Q: The target is an ester cyclase from the Terrabacteria group.

Target sequence: MAQASDQGRGTVDHAATMRNTYELINAGDIDGFGDLLAADFVEHQGGPGYPPTKEGTLDFFRDLAGAFPDWHMAVQDLIAGSDKTVARVRVTGTQRGEFIGIPPTGGSADVELIDIMRFDSAGLVCEHWGVADMLRLMQQLGVMPAAAPA

Starting minibinder: MPEKEELERLFGELDEDEVREVVDLLIAALAPMVAAKRAGRPKAEQRRLYRKGYYAAIRLARRIIRAKQ

Predicted structure:
């Protein structure tokens, strides 16, 4: 990624930073991902049972990487504003370990999510909002069967 | 687990949007169990919280079904 070669590289490139968060997560480099987050980072749609903080978010992704060794987040669209970025992300992975209380299913996830990140004046991610298709995910993992009469 | 089986039966009486609402509540209602598991709390406590979460989802599903009658 040649993000720093332009005239504006004395300032933070929010789109490049957002892409880097996914690259670091995909590589399993959760500490590196954490270096892109502000100390006072706030998560608005954190995993159930995880504090809405930087450390809670890092713990979530550590547990996620353990449960889905092949977890992959592929940016489909990215829109950058002045202090926020929005990405449509395709997420894939196969559940090999326990995740949020769900025993390993061997099921394969393939869902989309929308992520919104806000950046502080130092160029770090300081807030995140996320929306995911949780019903589709649960169905793909085999946790929620297709509806059927009893 | 009987609570899980009951919720699945109730889904047969719900449309997709209603199922999504119940699933969203279930995920939120299981947060205490996940927190207890991360904290290493006793397995019995984890099981109790797991069932409690499902029961909350069952109550919502039943309320939706009653409102449609």

A: Every structure and binding outcome here comes from computation rather than experiment.

Q: The first step is V23L+Y50Q. Binder Val23 touches target Leu135, while binder Tyr50 has no steady contact. What happens?

A: Predicted affinity rises sharply, making this the current lead. Leu23 reaches target Met138 and Met144 as well as Leu135, and Gln50 hydrogen-bonds to target Glu98 and the Gly101 backbone. Fuller hydrophobic packing and new polar bonds may both help, but the pose also shifts, and neither swap can be credited alone.

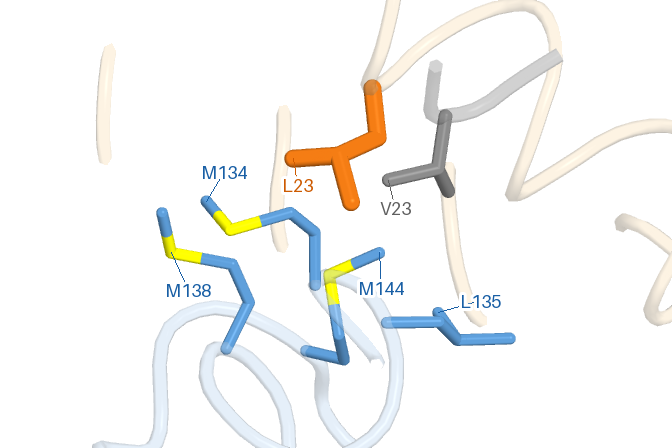
V23L, with the old side chain gray, the new one orange, and target Met134, Leu135, Met138 and Met144 blue. Only one of the repeated predictions is pictured each time, with dashes for its possible hydrogen bonds; the text goes by what most predictions agree on, which may be fewer bonds.

Q: What about F11I+A31L? Binder Phe11 rests against target Met144 and Pro145, and binder Ala31 against target Pro48.

A: The predicted loss is large, and no reliable bound arrangement emerges, so the lead stands. Losing the ring or crowding Pro48 could be responsible.

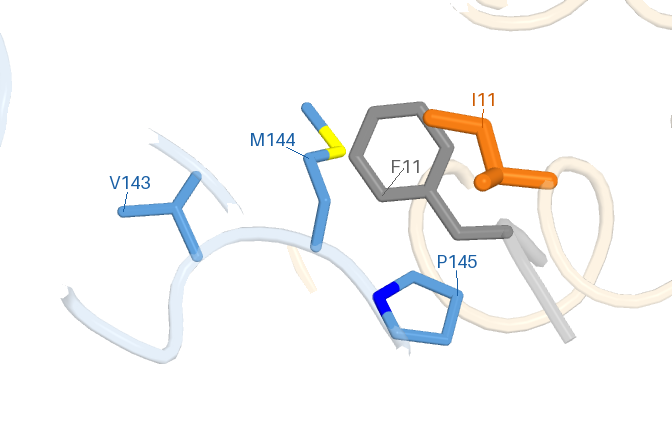
F11I beside target Val143, Met144 and Pro145.

Q: In I27L+R38K, binder Ile27 starts against target Pro48. Binder Arg38 lies along target Tyr50 and Pro51 and forms a salt bridge with Asp59. How does the pair fare?

A: It is predicted to impair binding and is dropped. Leu27 only grazes the target, while Lys38 leaves Pro51 and pairs with target Asp63 instead. Shape seems to matter even when hydrophobicity and charge are preserved.

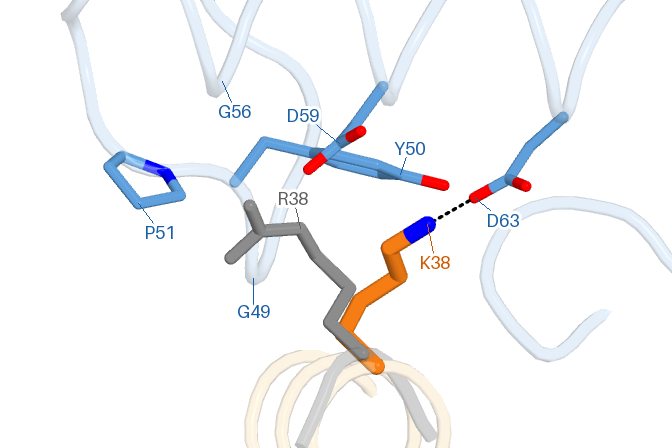
R38K near target Tyr50, Pro51, Asp59 and Asp63.

Q: And E16D+Q50A? Binder Glu16 touches target Leu135, and binder Gln50 bonds to target Glu98 and Gly101.

A: Predicted binding is much weaker, so neither is kept. There is no dependable pose to interpret, though alanine cannot make glutamine's side-chain hydrogen bonds.

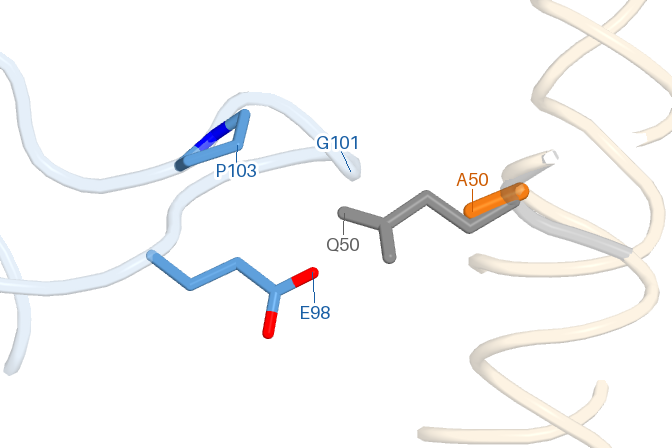
Q50A laid onto the earlier design's pose, with target Glu98, Gly101 and Pro103.

Q: K4L+F11V changes binder Lys4, next to target Pro103, and binder Phe11, next to target Met144 and Pro145. What follows?

A: A large predicted loss leaves the lead unchanged. Both positions keep those neighbors and Leu4 adds target Val143, but binder Gln50 loses target Glu98 and binder Arg38 loses target Pro51. Valine may also cover this hydrophobic patch less fully than a ring.

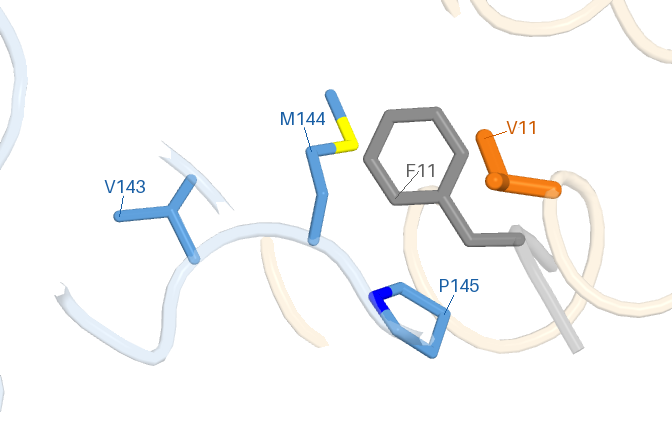
F11V with target Val143, Met144 and Pro145.

Q: What does Q50R+Y54H do? Binder Gln50 bonds to target Glu98 and Gly101, and binder Tyr54 leans on target Pro103.

A: It is computed to be strongly unfavorable and is set aside. Arg50 keeps the Gly101 bond and forms a salt bridge with Glu98, but binder His54 and Lys4 both lose Pro103. The charge pair may not make up for that packing.

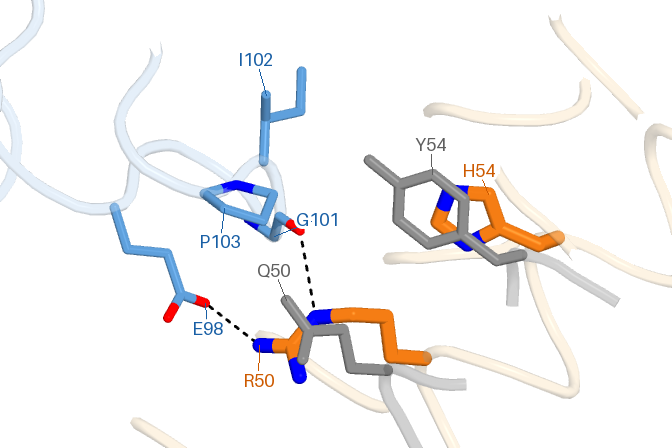
Q50R+Y54H around target Glu98, Gly101, Ile102 and Pro103.

Q: Binder Val19 contacts target Met144. How does V19S compare?

A: It is predicted to improve binding and joins the lead. Ser19 only brushes target Leu135 and Met144, while binder Leu23 gains target Met134. Perhaps the smaller residue lets the second helix settle more snugly.

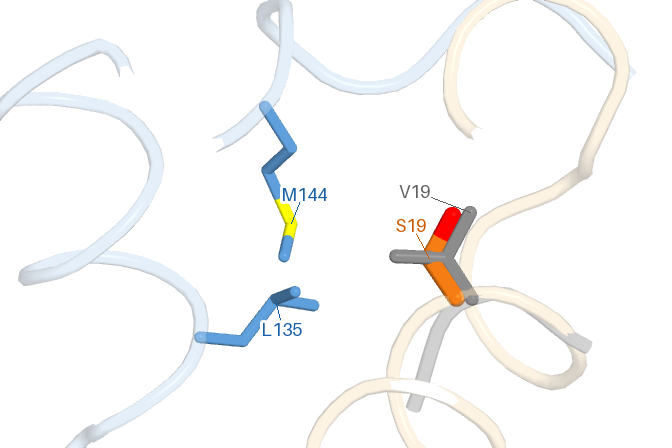
V19S near target Leu135 and Met144.

Q: What of L30P, where binder Leu30 lies against target Gly101?

A: Predicted affinity falls steeply, so leucine stays. Pro30 meets target Pro48 and Ile100, but binder Glu16, Leu23 and Ile27 lose target Leu135, Met134 and Pro48, respectively. Proline lacks the backbone hydrogen that stabilizes a helix, so it probably distorts this one.

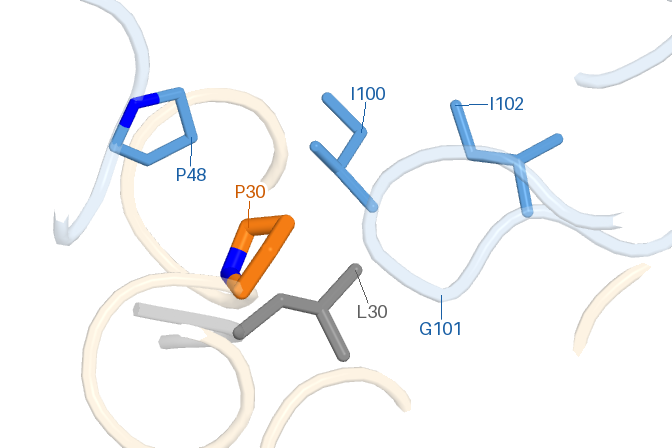
L30P among target Pro48, Ile100, Gly101 and Ile102.

Q: A31G+M33Y alters binder Ala31 and Met33, which touch target Pro48 and Gly101, respectively. What is the result?

A: Predicted binding is about the same, and the lead stands. Gly31 makes little contact. Tyr33 hydrogen-bonds to target Glu98 while binder Arg47 and Gln50 let go of it, which suggests a mere exchange of partners.

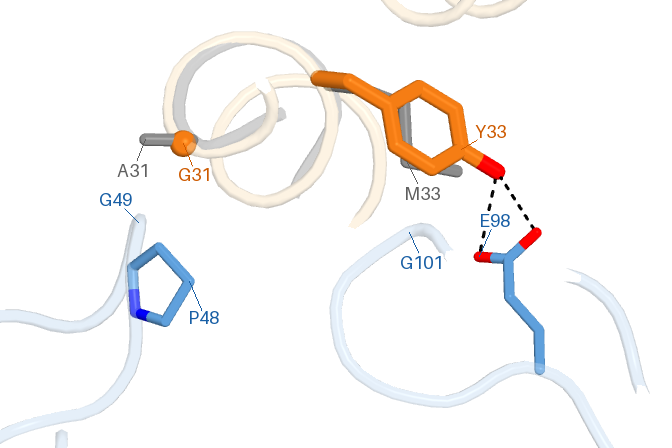
A31G+M33Y with target Pro48, Gly49, Glu98 and Gly101.

Q: And E8W+E16A? Binder Glu8 skims target Gly142, Val143 and Pro145, and binder Glu16 meets target Leu135.

A: Predicted affinity hardly moves, and neither is adopted. Trp8 settles against target Met144 and Pro145, while Ala16 scarcely reaches Leu135. The effects could cancel, or both could be small.

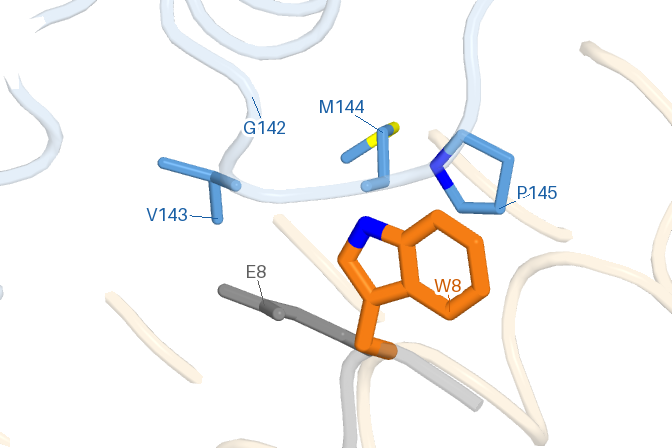
E8W beside target Gly142, Val143, Met144 and Pro145.

Q: Binder Arg66, in the third helix, has no steady target contact. What does R66E do?

A: It is computed to be roughly neutral and is not kept. Glu66 has no steady partner either, so the reversed charge is probably too distant to matter.

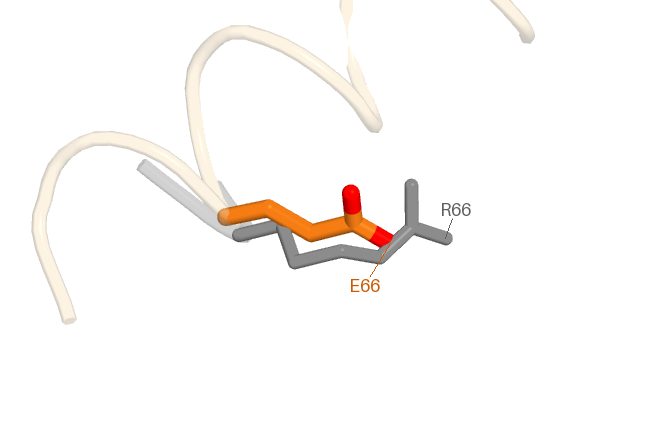
R66E, with no target residue close enough to draw.

Q: In L23F+A31T, binder Leu23 begins among target Met134, Leu135, Met138 and Met144, and binder Ala31 against target Pro48. How does that go?

A: Predicted binding is weaker, so the lead holds. Phe23 retains only Met138 and Met144, Thr31 makes glancing contact, and binder Val34 loses target Pro48. Either bulkier residue may seat the helix less well.

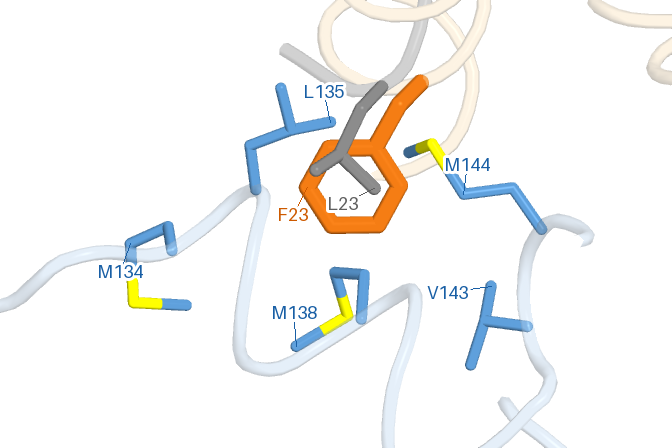
L23F among target Met134, Leu135, Met138 and Met144.

Q: What about E16Y+Y54G? Binder Glu16 touches target Leu135, and binder Tyr54 touches target Pro103.

A: The pair brings a large predicted loss and is discarded. Tyr16 keeps Leu135, but Gly54 has no steady contact, and binder Arg47 and Gln50 lose target Glu98. Glycine removes the ring and may loosen the third helix, though its effect is not isolated.

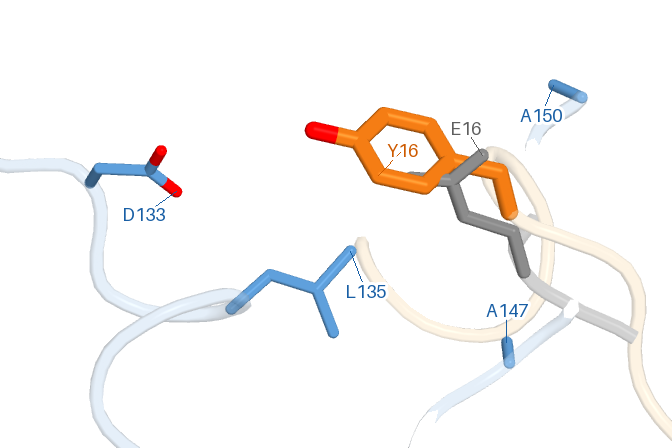
E16Y near target Asp133, Leu135, Ala147 and Ala150.

Q: Binder Arg20 forms a salt bridge with target Asp133 and rests on Leu135, while binder Ala35 grazes target Gly49. What comes of R20F+A35Y?

A: Predicted affinity falls sharply, and both are left behind. Tyr35 lies against Gly49, but Phe20 cannot pair with Asp133 and hardly reaches Leu135. Those losses plausibly outweigh the added contact.

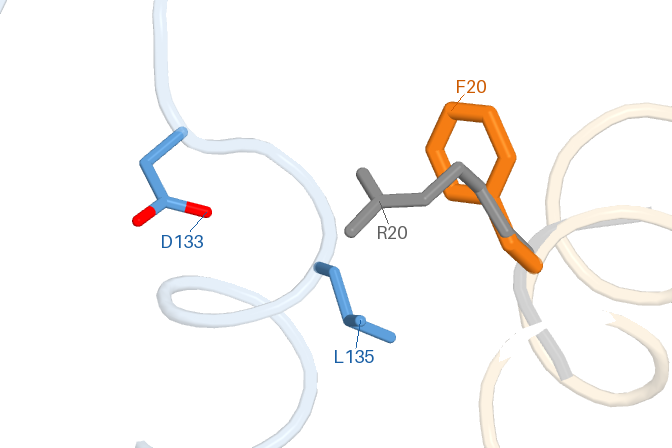
R20F with target Asp133 and Leu135.

Q: Binder Lys37 has a salt bridge to target Glu98. And K37R?

A: Predicted binding is essentially unchanged, so lysine stays. Arg37 pairs with target Asp63 instead, apparently an even trade.

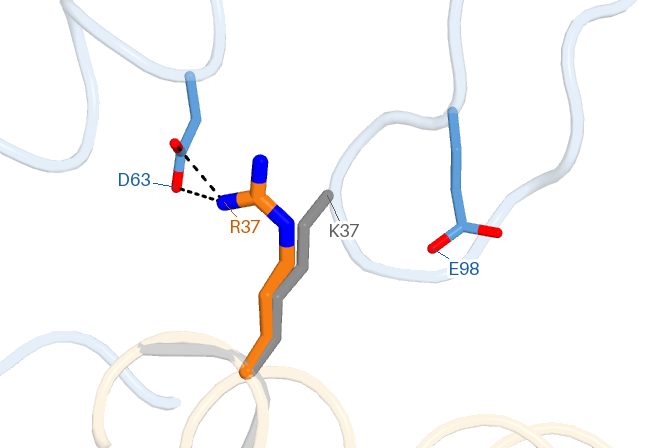
K37R with target Asp63 and Glu98.

Q: I27A+L30F replaces binder Ile27, against target Pro48, and binder Leu30, against target Gly101. What happens?

A: It is predicted to impair binding greatly and is rejected. No trustworthy pose emerges, so contacts cannot explain it. A gap at position 27 or crowding at 30 is possible.

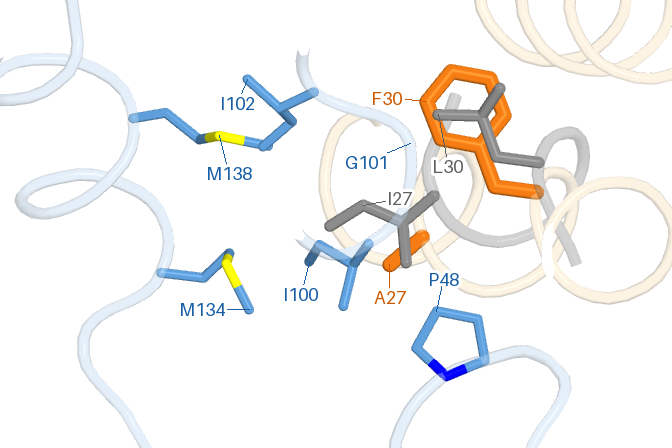
I27A+L30F near target Pro48, Ile100, Gly101 and Met134.

Q: How about F11I+Q50V? Binder Phe11 sits on target Met144, and binder Gln50 bonds to target Glu98 and Gly101.

A: This step is computed to be highly unfavorable, and the lead is retained. Ile11 touches target Met144 and Pro145, and Val50 meets Gly101 without hydrogen bonding. Binder Lys37 and Arg47 also lose their salt bridges to Glu98. The missing ring, the lost polar bonds or both could be the cause.

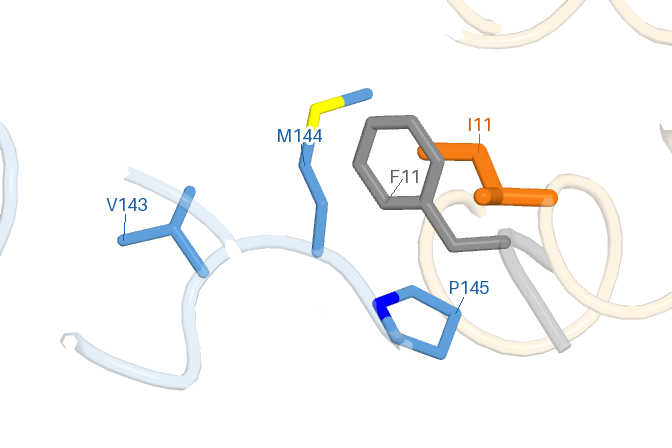
F11I alongside target Val143, Met144 and Pro145.

Q: Binder Gly12 just brushes target Pro145, and binder Arg47 pairs with target Glu98. What does G12Y+R47Y give?

A: There is little predicted change, and neither is carried forward. Tyr12 contacts target Pro145 and Pro149, while Tyr47 has no steady partner. New packing may offset the lost salt bridge.

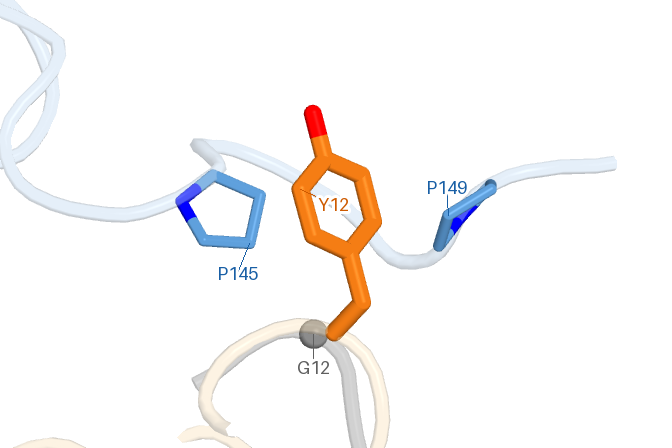
G12Y beside target Pro145 and Pro149.

Q: In K4F+E8Q, binder Lys4 starts against target Pro103, and binder Glu8 skims target Gly142, Val143 and Pro145. How does it fare?

A: It yields a predicted gain and becomes the current lead. Phe4 spans target Pro103, Thr105 and Val143, and Gln8 hydrogen-bonds to the backbone of target Gly142. Binder Tyr54 gains a bond to the target Gly101 backbone, while binder Lys37 and Gln50 release target Glu98. Broader packing and the backbone bonds may both contribute.

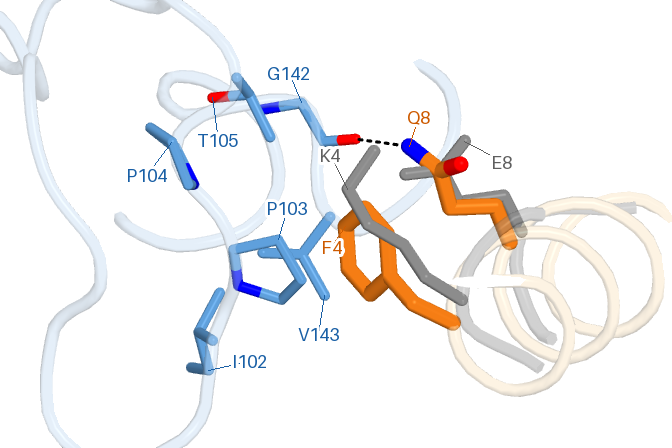
K4F+E8Q with target Pro103, Thr105, Gly142 and Val143.

Q: Which design ranks best overall?

A: The one carrying K4F+E8Q+V19S+V23L+Y50Q. Its predicted binding is much stronger than the starting design's, and its interface is modelled with confidence.

Final sequence: MPEFEELQRLFGELDEDESREVLDLLIAALAPMVAAKRAGRPKAEQRRLQRKGYYAAIRLARRIIRAKQ

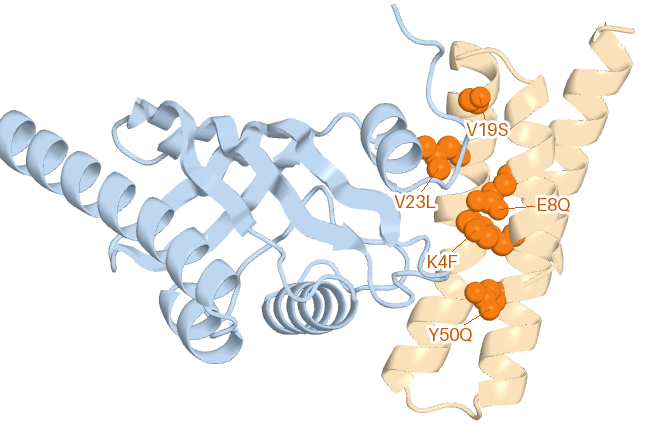
The whole final complex, with the target pale blue, the binder pale orange and side chains that differ from the start as orange spheres.

Q: What does this target want from a binder?

A: The predictions favor an unbroken second helix with a closely fitted hydrophobic face. Binder Leu23 sits among target Met134, Leu135, Met138 and Met144, with a small serine nearby at binder position 19. Binder Ile27, Leu30, Ala31 and Val34 cover the target loops around Pro48 and Gly101. Flanking that face, binder Arg20 and Arg38 pair with target Asp133 and Asp59.

On the other helices, they favor aromatic rings at binder positions 4, 11 and 54, and glutamines at 8 and 50 that bond to the target backbone at Gly142 and Gly101. Individual links to target Glu98 look dispensable, and binder positions 37 and 66 tolerate the swaps tried.

They argue against proline at binder position 30, smaller residues at 11 or 54, and giving up Arg20 or Gln50. Most swaps come in pairs, so only the preferences for Ser19 and against Pro30 rest on isolated changes.